Scientist: The target is a TraR/DksA family transcriptional regulator from a Verrucomicrobiae bacterium: MTADTLQAYKQRLEAQLGEIRRAVSEHDQGLRDSHSTTVDFTGPDRASELEGLEVENRVLDSEENLIAKIEHALGRIDSGAYGLCEGCGEPIPEARLDAKPSVSLCVDCQSEKEAAEG

The starting design is a 91-residue minibinder: SIERAFRLNERGTEEGLFEIYKEILEMAKDFDDDEPVQLRAVFYALKAAAAGEPDGYPRLRSALERLRAAMEASEAFERADERAHRRRHHQ

How does it sit on the target?

Colleague: Binder helix 2 lays L17, F18 and Y21 against F41 in a target loop, then follows a target helix with L25 and A28. From helix 3, L39 and F43 cover target V59 and V55, while R40 pairs with target E63. Helix 4 reaches a separate patch, with F77 against target R96, A99, K100 and V103. These structures and all the outcomes we discuss are computed predictions, not measurements.

Scientist: I'm tempted to drop L39M. Would that mean missing a better binder?

Colleague: Yes, keep it; it is predicted to bind better. Leucine touches only target V59, whereas methionine reaches V55 too. Its longer, flexible side chain probably fits this hydrophobic pair more closely. This becomes the reference, the best design so far, on which we build.

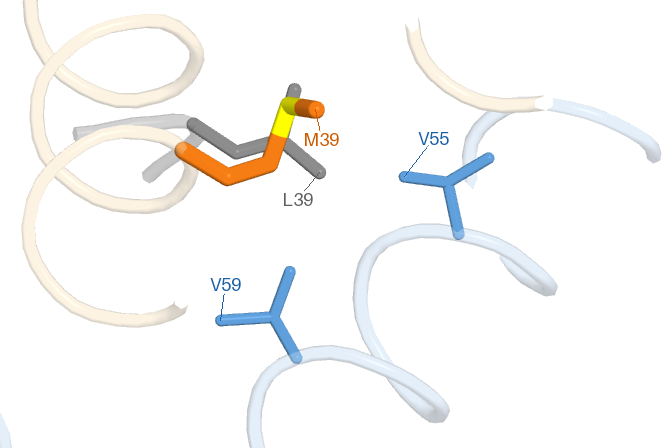
L39M beside target V55 and V59, with the old side chain gray, the new one orange and target residues blue. Only one of the repeated predictions is pictured each time, with dashes for its possible hydrogen bonds; some don't hold up in repeat predictions, and the text doesn't count them.

Scientist: Does F43I impair binding?

Colleague: Yes, predicted binding is impaired. The helix 3 phenylalanine rests on target V55 and E56, and with isoleucine the binder has no reliable placement. A shorter, branched side chain may be unable to span the same surface. F43 stays.

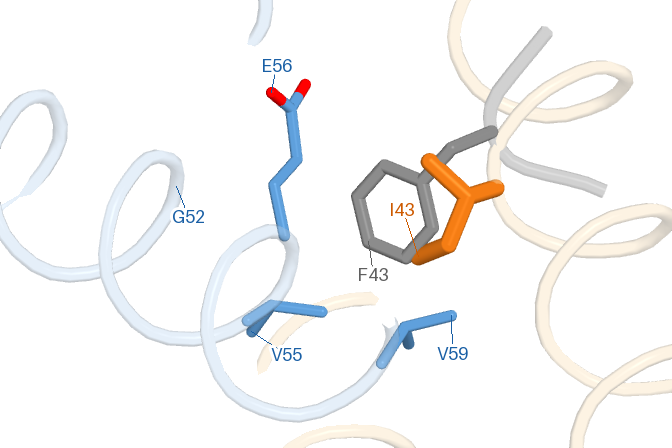
F43I near target G52, V55, E56 and V59.

Scientist: Say we engineer in E14Q and F31V. Gain, loss, or no real change?

Colleague: A predicted loss, so neither is kept. Binder E14, in helix 2, hydrogen-bonds to target T42, and loop residue F31 lies against target R58 and S62. The new binding arrangement is uncertain. Weaker hydrogen bonding or the missing ring could be responsible, but this design cannot separate them.

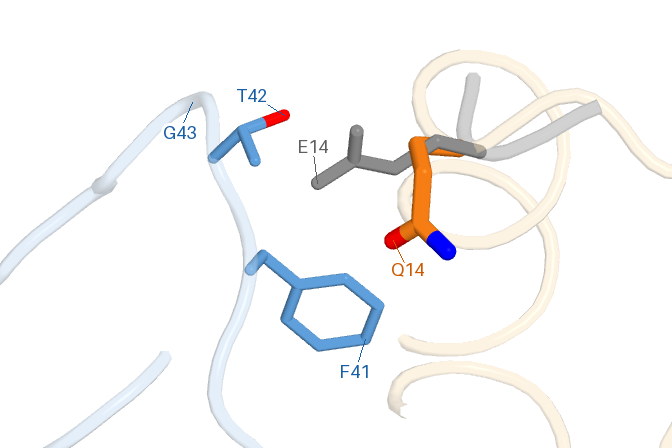
E14Q beside target F41, T42 and G43.

Scientist: What verdict would you give A84Y?

Colleague: Neutral; predicted binding is flat. This helix 4 alanine has no stable partner, while tyrosine reaches target D108. A ring against a charged carboxylate probably offers little, and the reference stands.

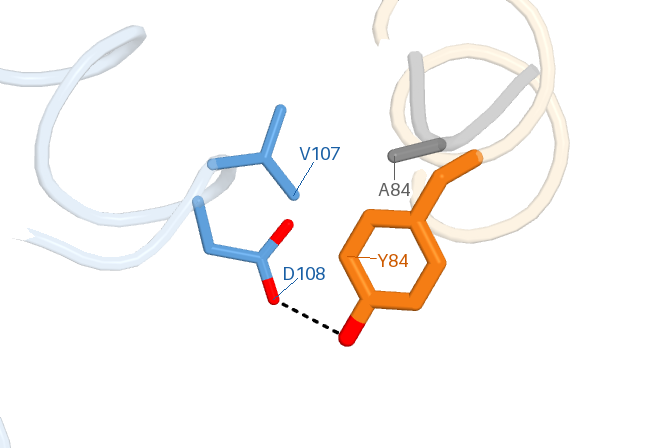
A84Y near target V107 and D108.

Scientist: How does F77H stack up against the reference?

Colleague: Roughly level in the predictions, and it is not adopted. Phenylalanine contacts target R96, A99 and K100; the smaller, more polar histidine keeps only A99. That suggests broad packing here is dispensable.

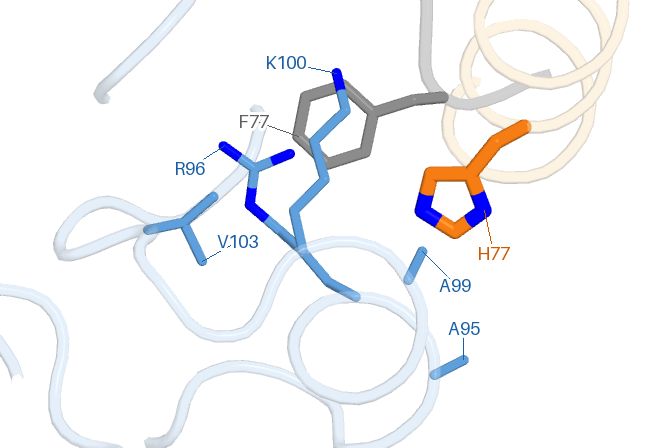
F77H among target R96, A99, K100 and V103.

Scientist: Would dropping F18Y with R88F mean missing a better binder?

Colleague: No, that design is expected to bind about the same. At binder position 18, tyrosine retains target F41, trades S48 for T42 and hydrogen-bonds to D45. In helix 4, replacing R88 gives up contact with target D108. The effects might cancel or both be small; neither mutation is kept.

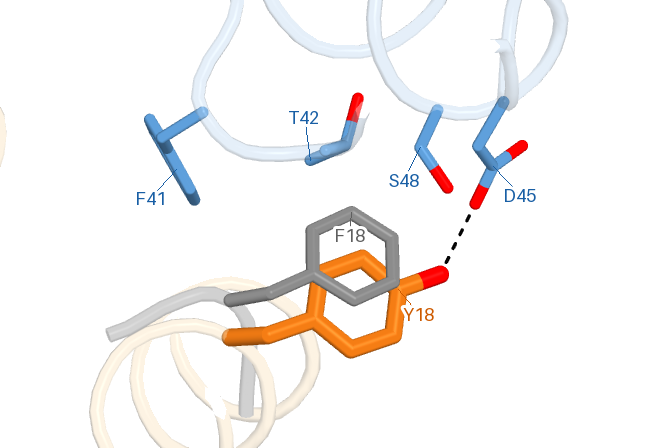
F18Y beside target F41, T42, D45 and S48.

Scientist: Do Y44L and K47R together impair binding?

Colleague: No, they improve predicted binding, and both join the reference. In helix 3, Y44 has no lasting contact at this stage, whereas leucine settles against target E26 and H27. K47 rests on target T37, while arginine only grazes that region. Binder D33 and R40 also gain salt bridges to target R58 and E56, respectively. A better leucine fit is plausible, but neither mutation can take the credit alone.

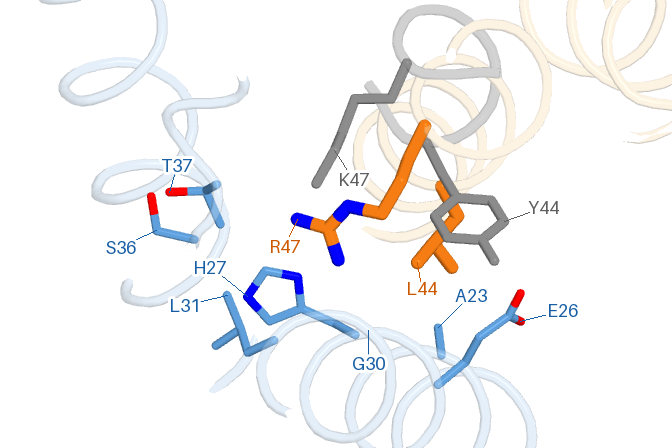
Y44L and K47R near target E26, H27, S36 and T37.

Scientist: Say we introduce F18Q and F43K. Gain, loss, or no real change?

Colleague: A large predicted loss, with no dependable binding arrangement. Binder F18 normally meets target T42, D45 and S48, and F43 covers target V55. Both rings give way to polar side chains, and placing lysine's charge against valine may be costly. The reference is unchanged.

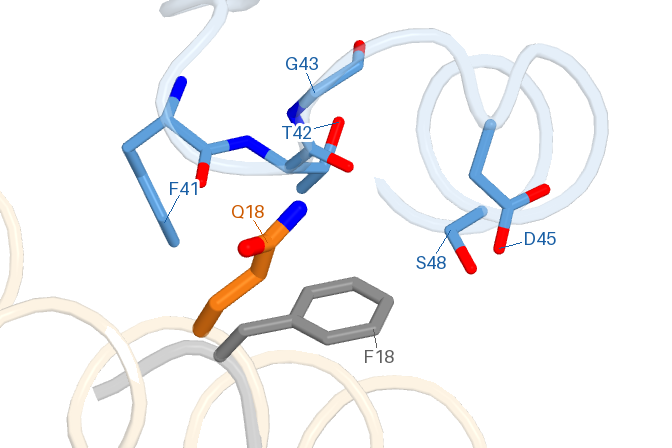
F18Q, overlaid on the earlier design's pose, near target F41, T42, D45 and S48.

Scientist: What is your verdict on Y21I?

Colleague: Strongly unfavourable; computed binding falls sharply. Binder Y21 contacts target F41, T42 and S48 and hydrogen-bonds to the S48 backbone. Isoleucine has neither its reach nor its hydroxyl, which may explain why this design cannot be placed reliably. Tyrosine stays.

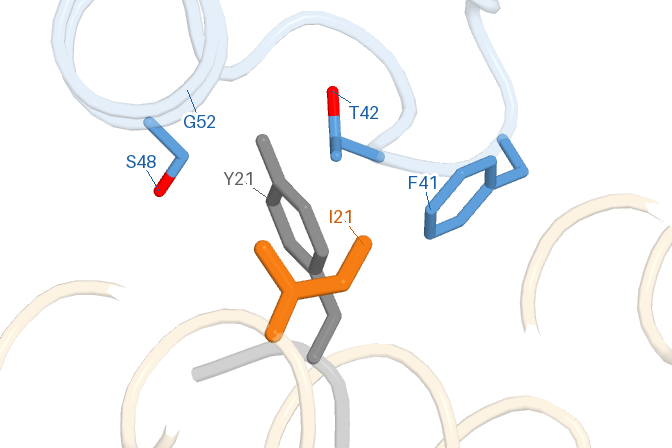
Y21I, overlaid on the earlier design's pose, beside target F41, T42, S48 and G52.

Scientist: How does L25K compare with the reference?

Colleague: Far behind it in predicted binding, so it is discarded. This helix 2 leucine sits against target S48 and E51. Lysine might seem a natural partner for that glutamate, but no convincing complex emerges. Perhaps partly burying its charge costs more than a salt bridge could repay.

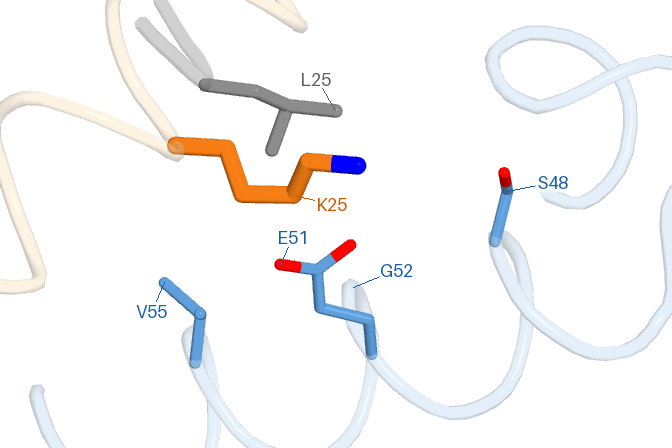
L25K near target S48, E51, G52 and V55.

Scientist: I'm tempted to drop K29F with F31W. Would I miss a better binder?

Colleague: No, drop it; predicted binding declines steeply. Binder K29, in helix 2, only brushes target E51 and R58, while F31 lies on target R58 and V59. The bulkier rings may crowd this stretch, but the new placement is too uncertain to tell.

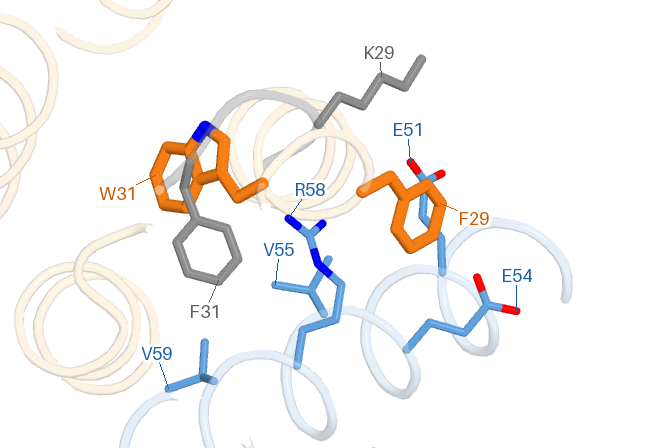
K29F and F31W, overlaid on the earlier design's pose, near target E51, V55, R58 and V59.

Scientist: Does F43Y with L46F impair binding?

Colleague: Yes, severely in the predictions, and neither is retained. In the reference, F43 covers target V55, while its helix 3 neighbour L46 has no consistent target partner. The design lacks a trustworthy bound structure, and either the added hydroxyl or the extra bulk could be at fault.

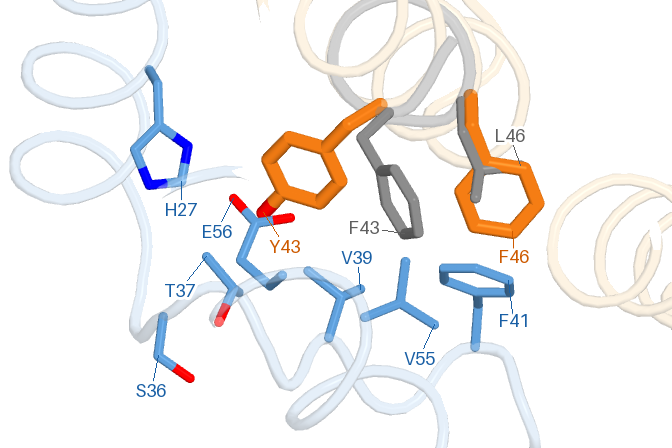
F43Y and L46F, overlaid on the earlier design's pose, near target H27, F41, V55 and E56.

Scientist: Say we make F43Y alone. Gain, loss, or no real change?

Colleague: A large predicted loss, so the damage does not require L46F. Phenylalanine's contact with target V55 gives way to an unresolved arrangement. The site may lack room or a hydrogen-bond partner for the hydroxyl. Together with F43I, this suggests a need for both ring shape and nonpolar character, so F43 remains.

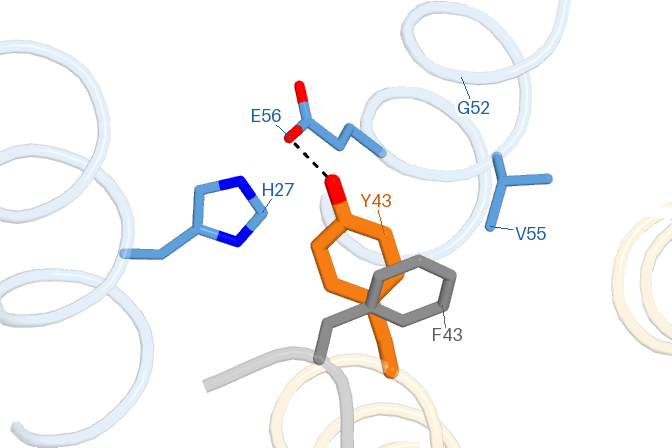
F43Y beside target H27, G52, V55 and E56.

Scientist: What verdict would you give D32A?

Colleague: Unfavourable; modelled binding goes down. The loop aspartate forms a salt bridge with target K100. With alanine the binder shifts, and that residue touches target R58 and V59, its backbone hydrogen-bonding to S62. Binder Y21 and L25 change partners too. The new contacts apparently fail to make up for the old, so D32 stays.

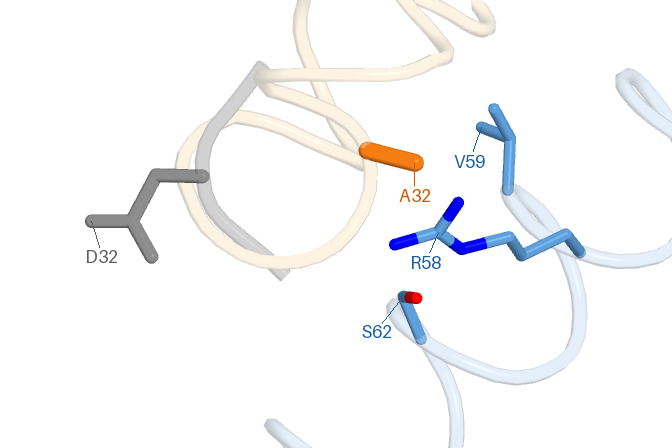
D32A, with the old binder overlaid on the new pose, near target R58, V59 and S62.

Scientist: How does P36L stack up against the reference?

Colleague: Far ahead in predicted binding, and it becomes the new reference. Proline, early in helix 3, contacts target S62, E63 and L66; leucine lies against R58 and S62. Binder L25 gains target G52 and V55, although Y21 loses its hydrogen bond to target S48 and D33 its salt bridge to target R58. Leucine may suit the helix better and improve hydrophobic seating, but the contacts alone don't explain so large a gain.

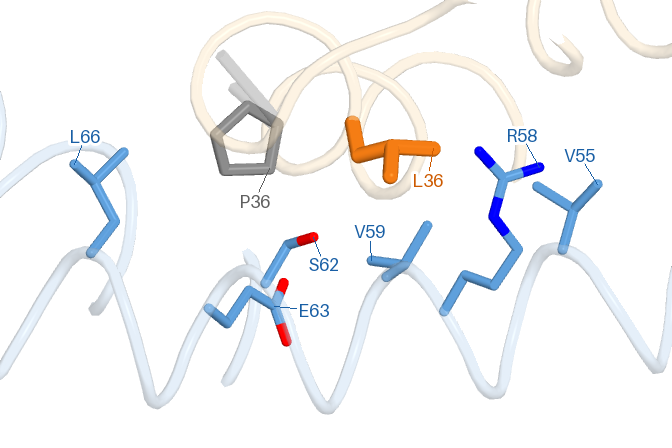
P36L among target R58, V59, S62, E63 and L66.

Scientist: Would leaving out D33V mean missing a better binder?

Colleague: No, it is predicted to bind about the same, so it stays out. At the start of helix 3, aspartate hydrogen-bonds to target S62 and pairs with K69, while valine merely touches S62. Those polar interactions may be worth little in competition with water.

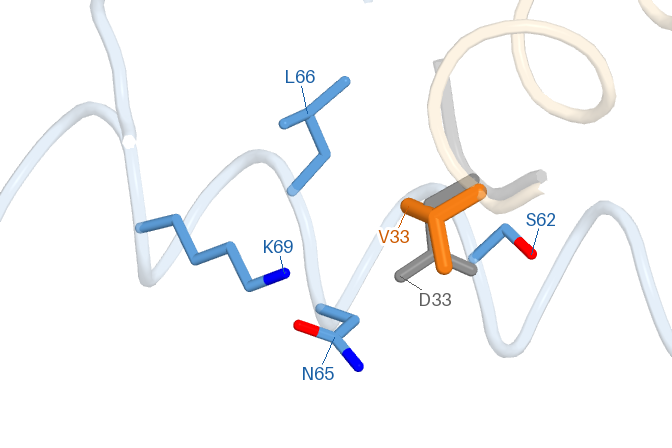
D33V beside target S62, N65, L66 and K69.

Scientist: Do L44R and F77E impair binding?

Colleague: No; predicted binding is left intact, and the reference holds. At binder position 44, arginine loses target H27 but keeps E26 and hydrogen-bonds to its backbone. At 77, glutamate gives up target A99 and V103 while forming salt bridges with R96 and K100. Polar interactions plausibly replace the lost packing.

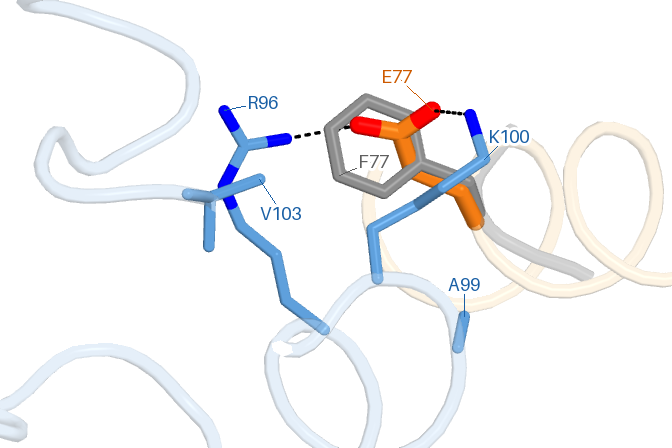
F77E among target R96, A99, K100 and V103.

Scientist: Which design is best overall?

Colleague: The one carrying L39M, Y44L, K47R and P36L. Its interface is confidently modelled, and it is predicted to bind far better than the start: SIERAFRLNERGTEEGLFEIYKEILEMAKDFDDDELVQMRAVFLALRAAAAGEPDGYPRLRSALERLRAAMEASEAFERADERAHRRRHHQ

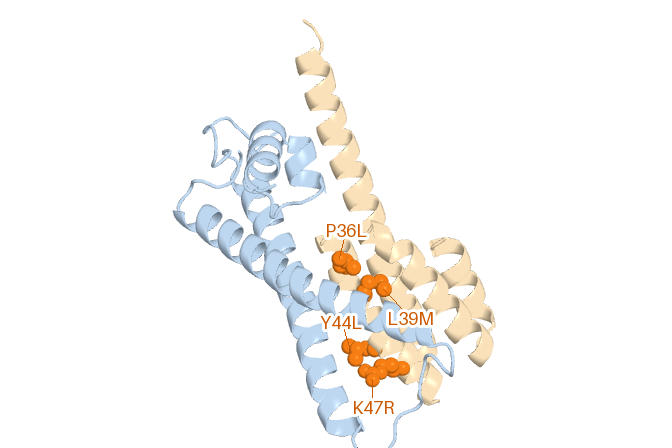
The final complex, with the target pale blue, the binder pale orange and the mutated side chains as orange spheres.

Scientist: So what does this target want from a binder?

Colleague: The predictions favor nonpolar coverage of the target helix around V55 and V59, using binder L25, L36, M39 and F43. They also favor Y21 against target F41 and T42, and an acidic residue at binder position 32 facing target K100. Binder L44 and R47 are supported as a pair, while positions 33, 77 and 84 tolerate the substitutions tried.

They argue against isoleucine at 21, lysine at 25, alanine at 32, and even tyrosine in place of F43. Both designs that replace binder F31 also fare worse, though each carries a second mutation. Above all, the predictions favor closely fitting hydrophobic side chains at the centre of the interface, without added charge or hydroxyls there.